# Designing an antibody Fv against 6-carboxy-5,6,7,8-tetrahydropterin synthase

The target, from Candidatus Marinimicrobia: MLEISKEFTFDMAHRLALHSGKCKNLHGHSYRLQVFLSSEKNSQGMIADFAEIKNMVKKEILSLLDHSTAIWSKDEMLMKAIPECFKRTVLPFETTAENLAEWIFVTLEKNEPRISKVILWETPASQAIYTR

The starting Fv, numbered sequentially along each chain (H: heavy, L: light; unprefixed residues are the target's): VH: QVQLQQSGPELVRPGVSVKISCKGSGYTFNSPKMHWVKQSHAESLEWIGVINLNNGRTNYNQKFKDKATMTVDISSSTAYLELARLTSEDSAIYYCARLDQILNAFDYWGQGTLVTVSS VL: DIVMTQTPKFLLVSAGDKVTITCKASQSVQRYFTWYQQKPGQSPKLLIYYVSNRAAGVPDRFTGSGYGTDFTFTISTVQAEDLAVYFCQQDYSRPYTFGGGTKVEIK

Computed backbone of the complex, before any changes:
């Protein structure tokens, strides 16, 4: 059983509407995303082509999240405050690192069942790890 | 504005195959996938599988792998579902549907195609 | 496969009554859980996604709750137009699976 990974970055603004501290304010992170695949090698001696992994994550995740404001669908204040002329990504959950990592994993697994782990850093020192 | 238009009803004899179509309009989507769902009676919905409209890649519910074949005409962005060696158990309404990856839900459904297999 | 067990199978109610439908998953689906409404002769319609989020245009008498394996759908004051079959569905893991449906009739 082998494991490979690919790293990505994206910049995203958000807030945690139910938070009692600083994260209740609109703020941003330079996120680092690491996606892991685990499988036996194919007939070419590989698990997957890294270019295919890159294209999948770019199309499914980065196209939505990068340079966007992520807004919880029930956060009516932020929904009204950010005009639709800006890139907005409305999500059905509070945009915690934990919820984002889970959502990224589930979304990617629909295209690539060999996904084994997602790691999302919202700061260089703070990460959420999701495995099934 | 998003509409999924399916081909009309099919009445066929046992043992033949049928091919039904689904074409979307009025929407551009980041993930160009089409799902198929079988409704054999009012209380029975079953997911058949999904096809990528850009490259034809498929993922099937194993229950349907020997019955159903999903294809796409990439130039017209039309999805097809072919059902082989039909029996009375294949009589159903077949839907195409779009799964929204943000919502994780089927937010657009075709009108359904009734397939009736009669002896 | 994740089995979705939906109860009850049938409800006969009066307009204004509260309707409660439950759905149990054979293993955790987290919050990747959806309710659909299918009126007679129509395709299924998205009603509630991610457990509790109403789709656009869905009245607030429709609510959903739950997490993991146990989910509940409620119509607070049922209307005549709510006559339909209601389905639960998980999209956490393939194959995606549906509940057996609950037929709601209005007397």
């Amino acid at each position: 059983m082998l494991e490979i990974s690919k790293e990505f970055t994206f910049d995203m603004a958000h807030r945690l509407a139910l938070h009692s501290g600083k994260c209740k304010n609109l703020h941003g992170h330079s996120y680092r995303l690491q996606v892991f695949l685990s499988s036996e090698k194919n007939s070419q001696g590989m698990i997957a082509d890294f270019a295919e992994i890159k294209n999948m994550v770019k199309k499914e995740i980065l196209s939505l999240l990068d340079h966007s404001t992520a807004i919880w669908s029930k956060d009516e204040m932020l929904m009204k405050a950010i005009p639709e002329c800006f890139k907005r990504t409305v999500l059905p959950f509070e945009t915690t690192a934990e919820n984002l990592a889970e959502w990224i994993f589930v979304t990617l697994e629909k295209n690539e069942p060999r996904i084994s782990k997602v790691i999302l850093w919202e700061t260089p020192a703070s990460q959420a790890i999701y495995t099934r | 504005q998003v509409q999924l238009q399916q081909s009309g009803p099919e009445l066929v004899r046992p043992g033949v195959s049928v091919k039904i179509s689904c074409k979307g309009s009025g929407y551009t989507f980041n993930s160009p996938k089409m799902h198929w769902v079988k409704q054999s009676h009012a209380e029975s919905l079953e997911w058949i599988g999904v096809i990528n409209l850009n490259n034809g890649r498929t993922n099937y519910n194993q229950k349907f792998k020997d019955k159903a074949t999903m294809t796409v005409d990439i130039s017209s962005s039309t999805a097809y579902l072919e059902l082989a060696r039909l029996t009375s158990e294949d009589s159903a309404i077949y839907y195409c549907a779009r799964l929204d990856q943000i919502l994780n839900a089927f937010d657009y459904w075709g009108q359904g195609t009734l397939v009736t297999v009669s002896s | 496969d994740i089995v979705m067990t939906q109860t009850p199978k049938f409800l006969l109610v009066s307009a204004g009554d509260k309707v409660t439908i439950t759905c149990k998953a054979s293993q955790s689906v987290q919050r990747y859980f959806t309710w659909y409404q299918q009126k007679p002769g129509q395709s299924p319609k998205l009603l509630i996604y991610y457990v509790s989020n109403r789709a656009a245009g869905v009245p607030d008498r429709f609510t959903g709750s739950g997490y993991g394996t146990d989910f509940t759908f409620t119509i607070s004051t049922v209307q005549a137009e709510d006559l339909a079959v209601y389905f639960c569905q998980q999209d956490y893991s393939r194959p995606y699976t549906f509940g057996g449906g609950t037929k709601v009739e209005i007397k």

Every structure and binding outcome here is a computational prediction, not a measurement.

## The loops around Glu60 and Lys110

Q: Does H:Q101W with L:N53L improve binding to the target?

A: No, predicted binding is far worse, and the starting design remains the parent. There, H:Gln101 in CDR-H3 hydrogen-bonds to Glu60 and its backbone, while L:Asn53 in CDR-L2 bonds to Ser73 and rests on Pro92. Both edits replace an amide with a largely nonpolar side chain, but the variant cannot be placed reliably, so the cause is unclear.

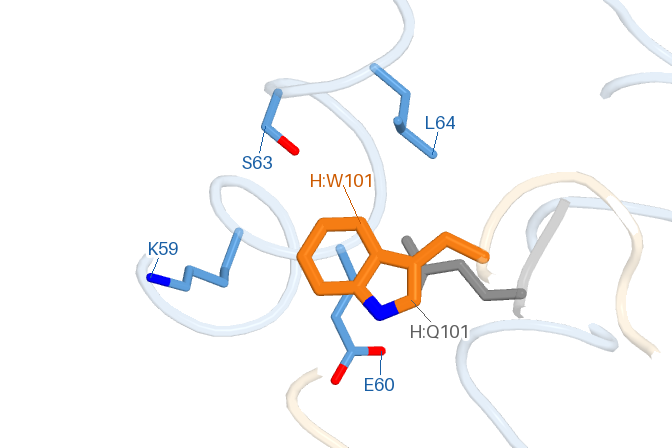
H:Q101W near Glu60 and Leu64, with the old side chain gray, the new one orange and target residues blue. Here and below, any dashes link polar atoms that lie close in one sampled model; the text counts only contacts that most of the models share.

Q: Good or bad for binding: L:Q30Y with L:R94D?

A: Bad, by prediction, and both are dropped. In the parent, L:Gln30 in CDR-L1 lies against Glu102, and L:Arg94 in CDR-L3 contacts Lys110 and bonds to its backbone. Aspartate is shorter and oppositely charged, which may remove that link, but no dependable binding geometry emerges to check this.

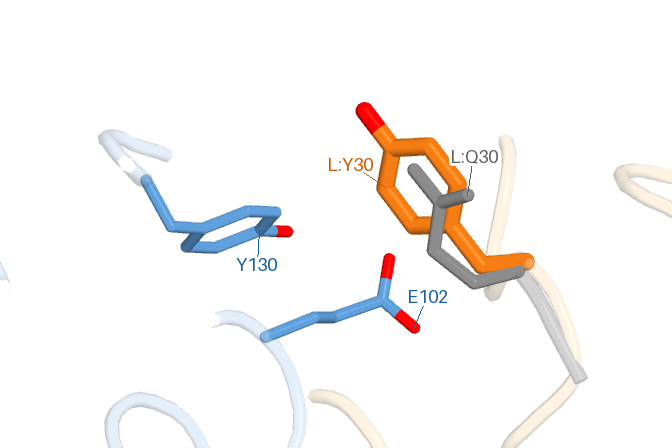
L:Q30Y, overlaid on the parent's pose, beside Glu102 and Tyr130.

Q: Quick question: do H:N30D and H:R57I make the Fv bind better?

A: No, predicted binding stays about the same, and the parent stands. H:Asn30 in CDR-H1 grazes Leu64, and the aspartate grazes Lys59 instead. H:Arg57 in CDR-H2 only just reaches Glu52, and isoleucine makes no lasting contact. Such peripheral positions probably contribute little here.

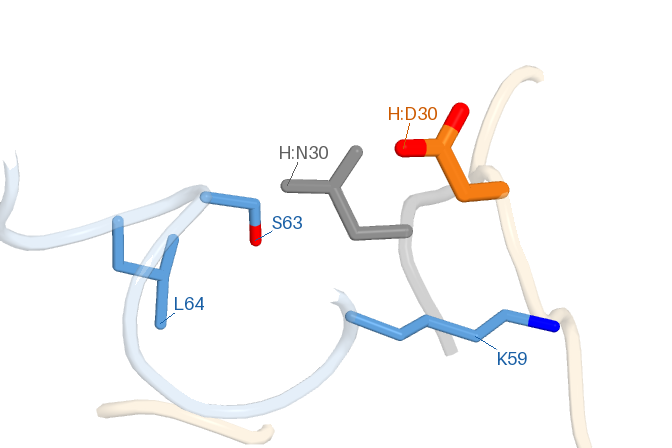
H:N30D near Lys59, Ser63 and Leu64.

Q: Would swapping the parent for the H:K33Y variant improve binding?

A: Yes, it is a predicted improvement and becomes the parent. H:Lys33 in CDR-H1 hydrogen-bonds to Asn111, whereas tyrosine lies against both Asn111 and Glu60. A ring probably covers this surface better than a flexible lysine. H:Asn59 also gains contact with Pro113 and the H:Gln101 backbone bonds to Trp103, although L:Arg94 slips off Lys110 and H:Arg57 nears the like-charged Arg114.

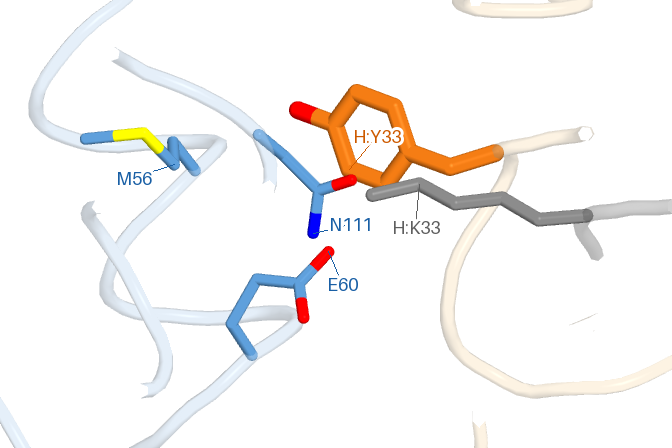
H:K33Y among Met56, Glu60 and Asn111.

## The light-chain face and neighbouring heavy-chain loops

Q: What verdict would you give L:Q30F, L:Y32T and L:Y49L together?

A: Strongly unfavourable: predicted binding falls a long way, and none is kept. The parent's L:Tyr32 in CDR-L1 covers Glu102 and Val106 and bonds to Glu102 and the Trp103 backbone. Framework L:Tyr49 rests on Pro92, while L:Gln30 only brushes Glu102. Losing two contacting rings is a plausible cause, but the variant's position on the target is too uncertain to tell.

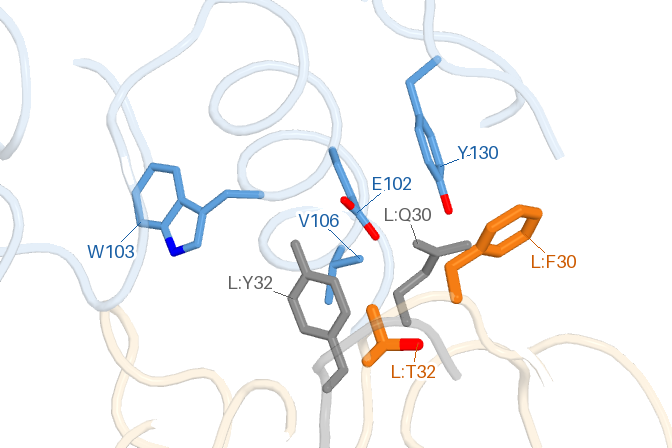
L:Y32T and L:Q30F near Glu102, Trp103, Val106 and Tyr130.

Q: What happens to binding when the Fv carries H:T58A and L:S93Y?

A: Predicted binding improves, and both edits are carried forward. Position H:58 in CDR-H2 makes no persistent contact before or after. In CDR-L3, L:Ser93 hardly reaches Arg132, but tyrosine settles against it, and aromatic rings pair well with arginine. L:Tyr92 gives up side-chain contact with Arg132 and takes over a Glu102 hydrogen bond from L:Tyr32. The contacts point toward L:S93Y, though neither edit is tested alone.

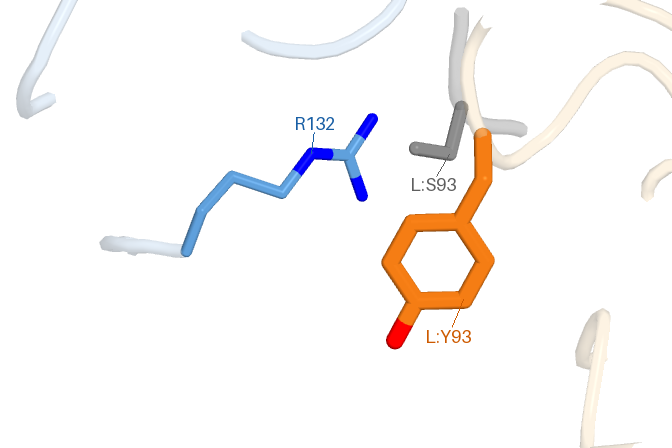
L:S93Y beside Arg132.

Q: Does H:L99F improve binding to the target?

A: No, it is predicted to be roughly neutral and is set aside. Leucine and phenylalanine at this CDR-H3 position both lean on Lys110, whose long hydrocarbon stem can apparently accept either. Added contacts elsewhere, including H:Gln101 against Trp103, bring no clear benefit.

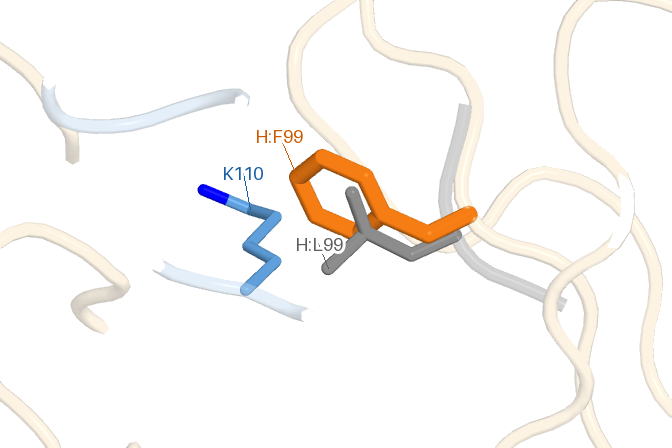
H:L99F beside Lys110.

Q: Good or bad for binding: H:N59V with L:N53W?

A: Bad, according to the prediction, so the parent stays. Valine in CDR-H2 keeps H:Asn59's contact with Pro113. Tryptophan trades L:Asn53's bond to Ser73 for contact with Ser73, Lys74 and Pro92, and L:Ser52 loses its bond to Lys74. The bulky ring may sit awkwardly on this loop, or the H:59 amide may matter; the contacts do not decide.

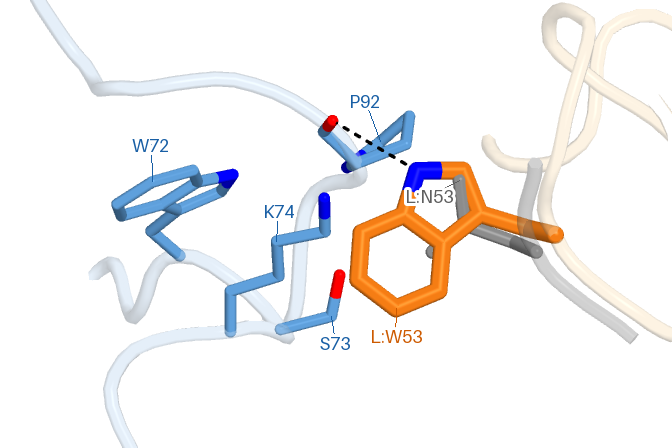
L:N53W near Trp72, Ser73, Lys74 and Pro92.

## Contacts around Glu60, Asn111 and Tyr130

Q: Quick question: do H:S31N and H:Q101Y make the Fv bind better?

A: No, computed binding hardly moves, and neither is kept. H:Ser31 in CDR-H1 bonds to Glu60, a link that asparagine loses. H:Tyr101 preserves glutamine's contacts with Thr107 and Trp103 and adds a bond to Glu60, as does H:Tyr33. Glu60 seems simply to exchange partners.

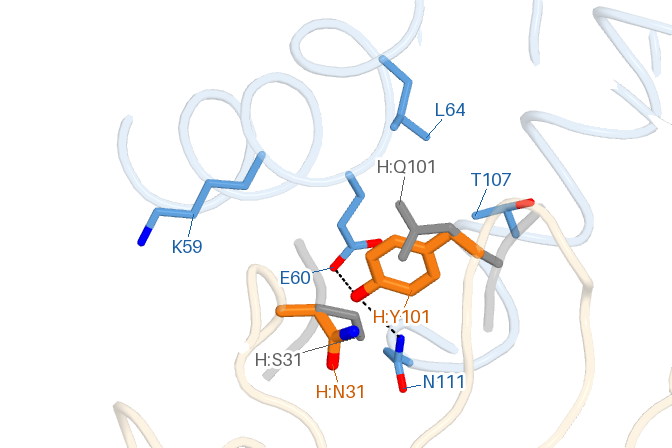
H:Q101Y and H:S31N near Lys59, Glu60, Thr107 and Asn111.

Q: Would swapping the parent for the L:Y92R variant improve binding?

A: No, it is a predicted setback and is dropped. L:Tyr92 in CDR-L3 lies on Glu102 and Val106, bonds to Glu102 and Tyr130, and links to Arg132 through its backbone. Arginine keeps Val106 and Tyr130 and forms a salt bridge with Glu109, but loses Glu102 and Arg132. The flat ring probably fills this site in a way that a new charge pair cannot replace.

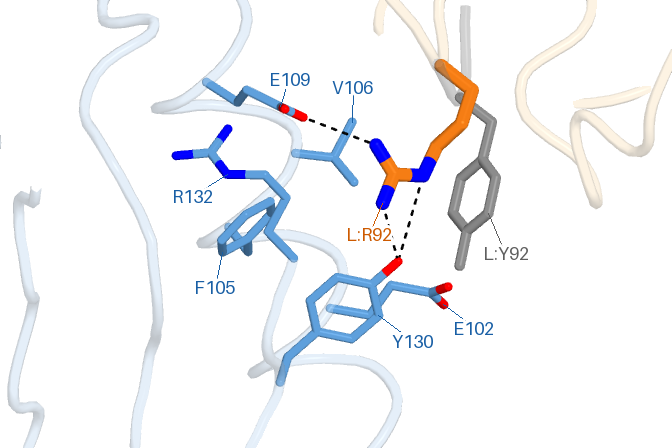
L:Y92R among Glu102, Val106, Glu109, Tyr130 and Arg132.

Q: What verdict would you give H:Y33F with H:H35K?

A: Neutral: predicted binding is flat, and the parent is retained. Phenylalanine covers Glu60 and Asn111 as tyrosine does, suggesting that the ring matters more than the hydroxyl. H:His35 in CDR-H1 skims Asn111, and lysine finds no stable partner. H:Leu99 and H:Gln101 lose contacts, perhaps offset by gains such as H:Asn59 bonding to the Asn111 backbone.

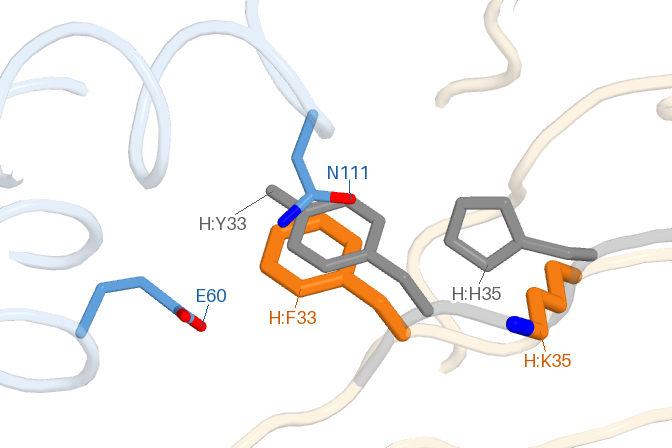
H:Y33F and H:H35K near Glu60 and Asn111.

## The patch around Leu91 and Pro92

Q: What happens to binding when the Fv carries H:L99V and L:N53Y?

A: It is predicted to stay level, so neither is adopted. Valine still reaches Lys110, as leucine does. L:Tyr53 gives up the Ser73 bond, bonds to Trp72 and the Pro92 backbone, and lies against Lys74 and Pro92. L:Ser52 again loses Lys74, so that loss alone is unlikely to explain the setback with H:N59V and L:N53W.

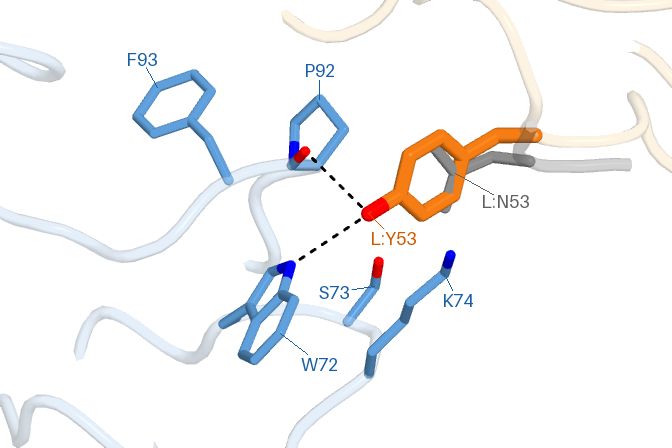
L:N53Y near Trp72, Ser73, Lys74, Pro92 and Phe93.

Q: Does L:N53L alone improve binding to the target?

A: No, the prediction is roughly neutral, and the parent is unchanged. Leucine rests on Pro92, while the bonds from L:Asn53 to Ser73 and L:Ser52 to Lys74 disappear. Those bonds therefore look replaceable. This also casts suspicion on H:Q101W in the first variant, although that had a different parent.

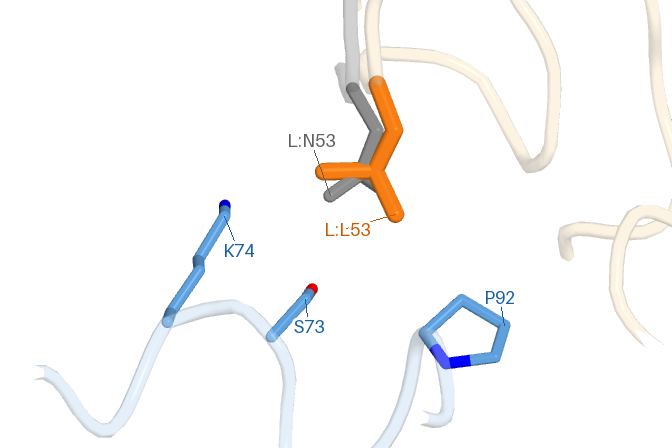
L:N53L near Ser73, Lys74 and Pro92.

Q: Good or bad for binding: H:L99F with H:I102T?

A: Good, by prediction, and the pair forms the new parent. H:Phe99 stays on Lys110, and H:Thr102 in CDR-H3 touches Leu64 and Leu91 just as isoleucine does. H:Tyr33 replaces H:Ser31 in bonding to Glu60, H:Asn59 bonds to the Asn111 backbone, and H:Gln101 lies against Trp103. Because H:L99F alone is neutral on the same parent, threonine appears necessary, by itself or together with phenylalanine. Its own contacts do not show why.

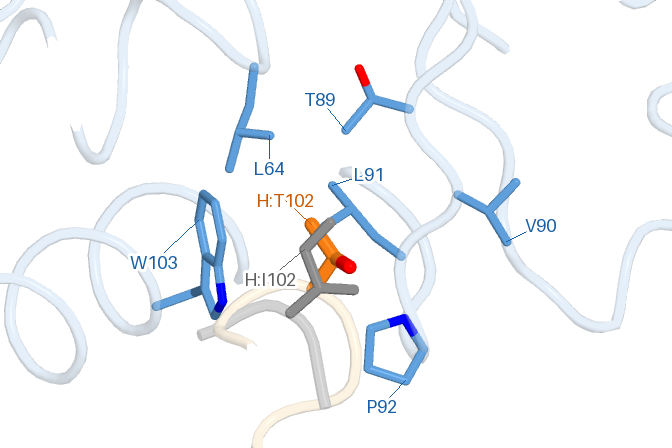
H:I102T near Leu64, Val90, Leu91, Pro92 and Trp103.

## The helix around Trp103

Q: Quick question: do H:Q101F, L:Q30H and L:Y32N make the Fv bind better?

A: No, it is predicted to bind far worse, and all three are discarded. H:Phe101 reaches Glu60, Thr107 and Lys110, but loses glutamine's bond to the Glu60 backbone and its side-chain contacts with Leu64 and Trp103. L:His30 gains a bond to Glu102. L:Asn32 only skims Glu102 and Val106, surrendering tyrosine's coverage and hydrogen bonds, and L:Tyr92 also loses Glu102. Both variants that shrink L:Tyr32 fare very poorly, which suggests an anchoring role, though each carries other edits.

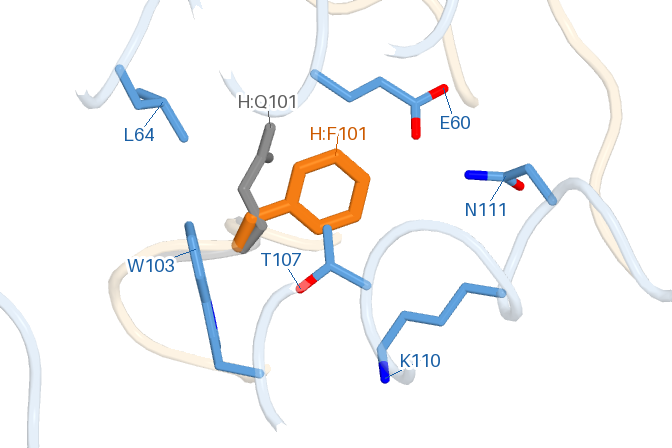
H:Q101F near Glu60, Leu64, Trp103, Thr107 and Lys110.

Q: Would swapping the parent for the variant with H:N30T, H:Q101K and H:N104T improve binding?

A: Yes, the prediction is an improvement, and all three are carried forward. H:Lys101 keeps glutamine's contacts with Leu64, Trp103, Thr107 and the Glu60 backbone, and adds a salt bridge to Glu60. A slender chain with a positive tip plausibly suits this nonpolar surface edged by an acid. H:Thr30 leaves Leu64 to graze Lys59 and Glu60, while H:104 in CDR-H3 shifts its faint contact from Lys110 to Pro92 and Trp103. Lysine is the likeliest contributor, but it is not tested alone.

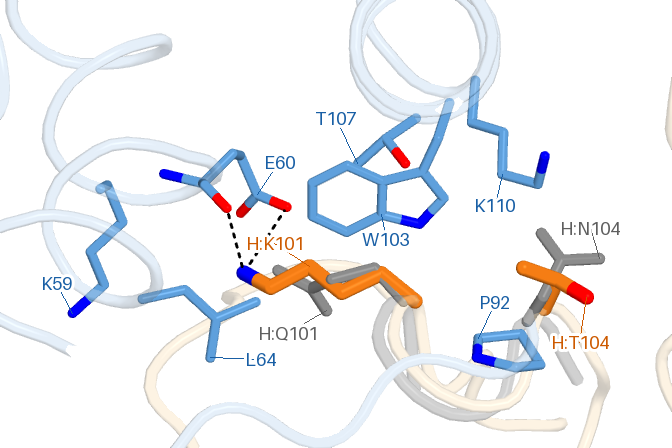
H:Q101K and H:N104T near Glu60, Leu64, Pro92, Trp103 and Thr107.

Q: What verdict would you give H:Y33H with L:Y92F?

A: Neutral: computed binding is about the same, and the parent stays. H:His33 loses tyrosine's Glu60 contact but touches and bonds to Asn111. L:Phe92 loses the bonds to Glu102 and Tyr130, yet still covers Glu102 and Val106 and keeps the backbone link to Arg132. At both positions, the ring seems to count for more than the hydroxyl.

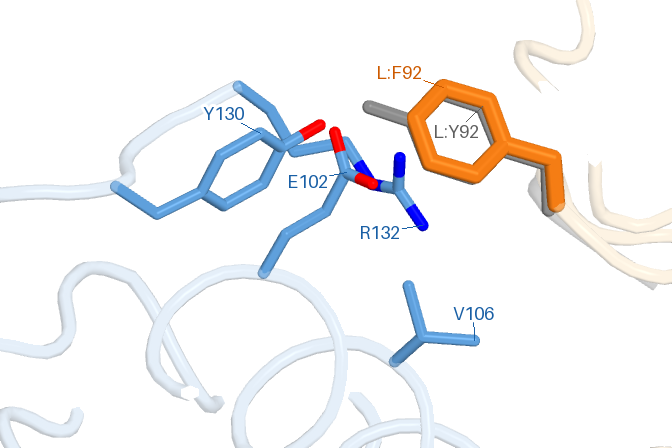
L:Y92F among Glu102, Val106, Tyr130 and Arg132.

## The whole interface

The best design carries H:N30T, H:K33Y, H:T58A, H:L99F, H:Q101K, H:I102T, H:N104T and L:S93Y. It is predicted to bind far better than the starting design, with a confidently modelled interface.

Its sequence: VH: QVQLQQSGPELVRPGVSVKISCKGSGYTFTSPYMHWVKQSHAESLEWIGVINLNNGRANYNQKFKDKATMTVDISSSTAYLELARLTSEDSAIYYCARFDKTLTAFDYWGQGTLVTVSS VL: DIVMTQTPKFLLVSAGDKVTITCKASQSVQRYFTWYQQKPGQSPKLLIYYVSNRAAGVPDRFTGSGYGTDFTFTISTVQAEDLAVYFCQQDYYRPYTFGGGTKVEIK

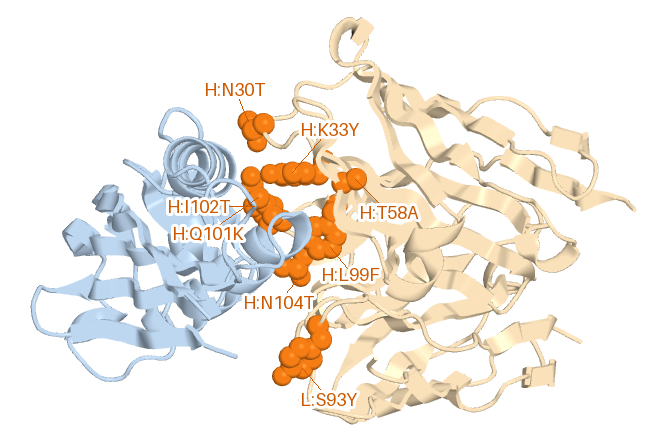
The final complex, with the target pale blue, the Fv pale orange and side chains that differ from the start as orange spheres.

The predictions favor rings along the target helix running from Glu102 to Asn111: L:Tyr32 over Glu102, Trp103 and Val106, an aromatic L:92 beside it, and a ring at H:33 against Asn111. Lys110 takes a salt bridge from L:Asp91, contact from L:Tyr96 and a hydrophobic side chain at H:99, where size seems flexible. L:Tyr49 and L:Tyr50 cover Pro92.

The better-predicted designs also place lysine at H:101 to pair with Glu60, threonine at H:102 against Leu64 and Leu91, and tyrosine at L:93 against Arg132, though each arrives with other edits. L:53 tolerates asparagine, leucine or tyrosine.

The clearest single edit to avoid is arginine at L:92. On evidence from combined edits, the predictions also disfavor small side chains at L:32, tryptophan or phenylalanine at H:101 (tyrosine is tolerated), and the pairs L:Q30Y with L:R94D and H:N59V with L:N53W.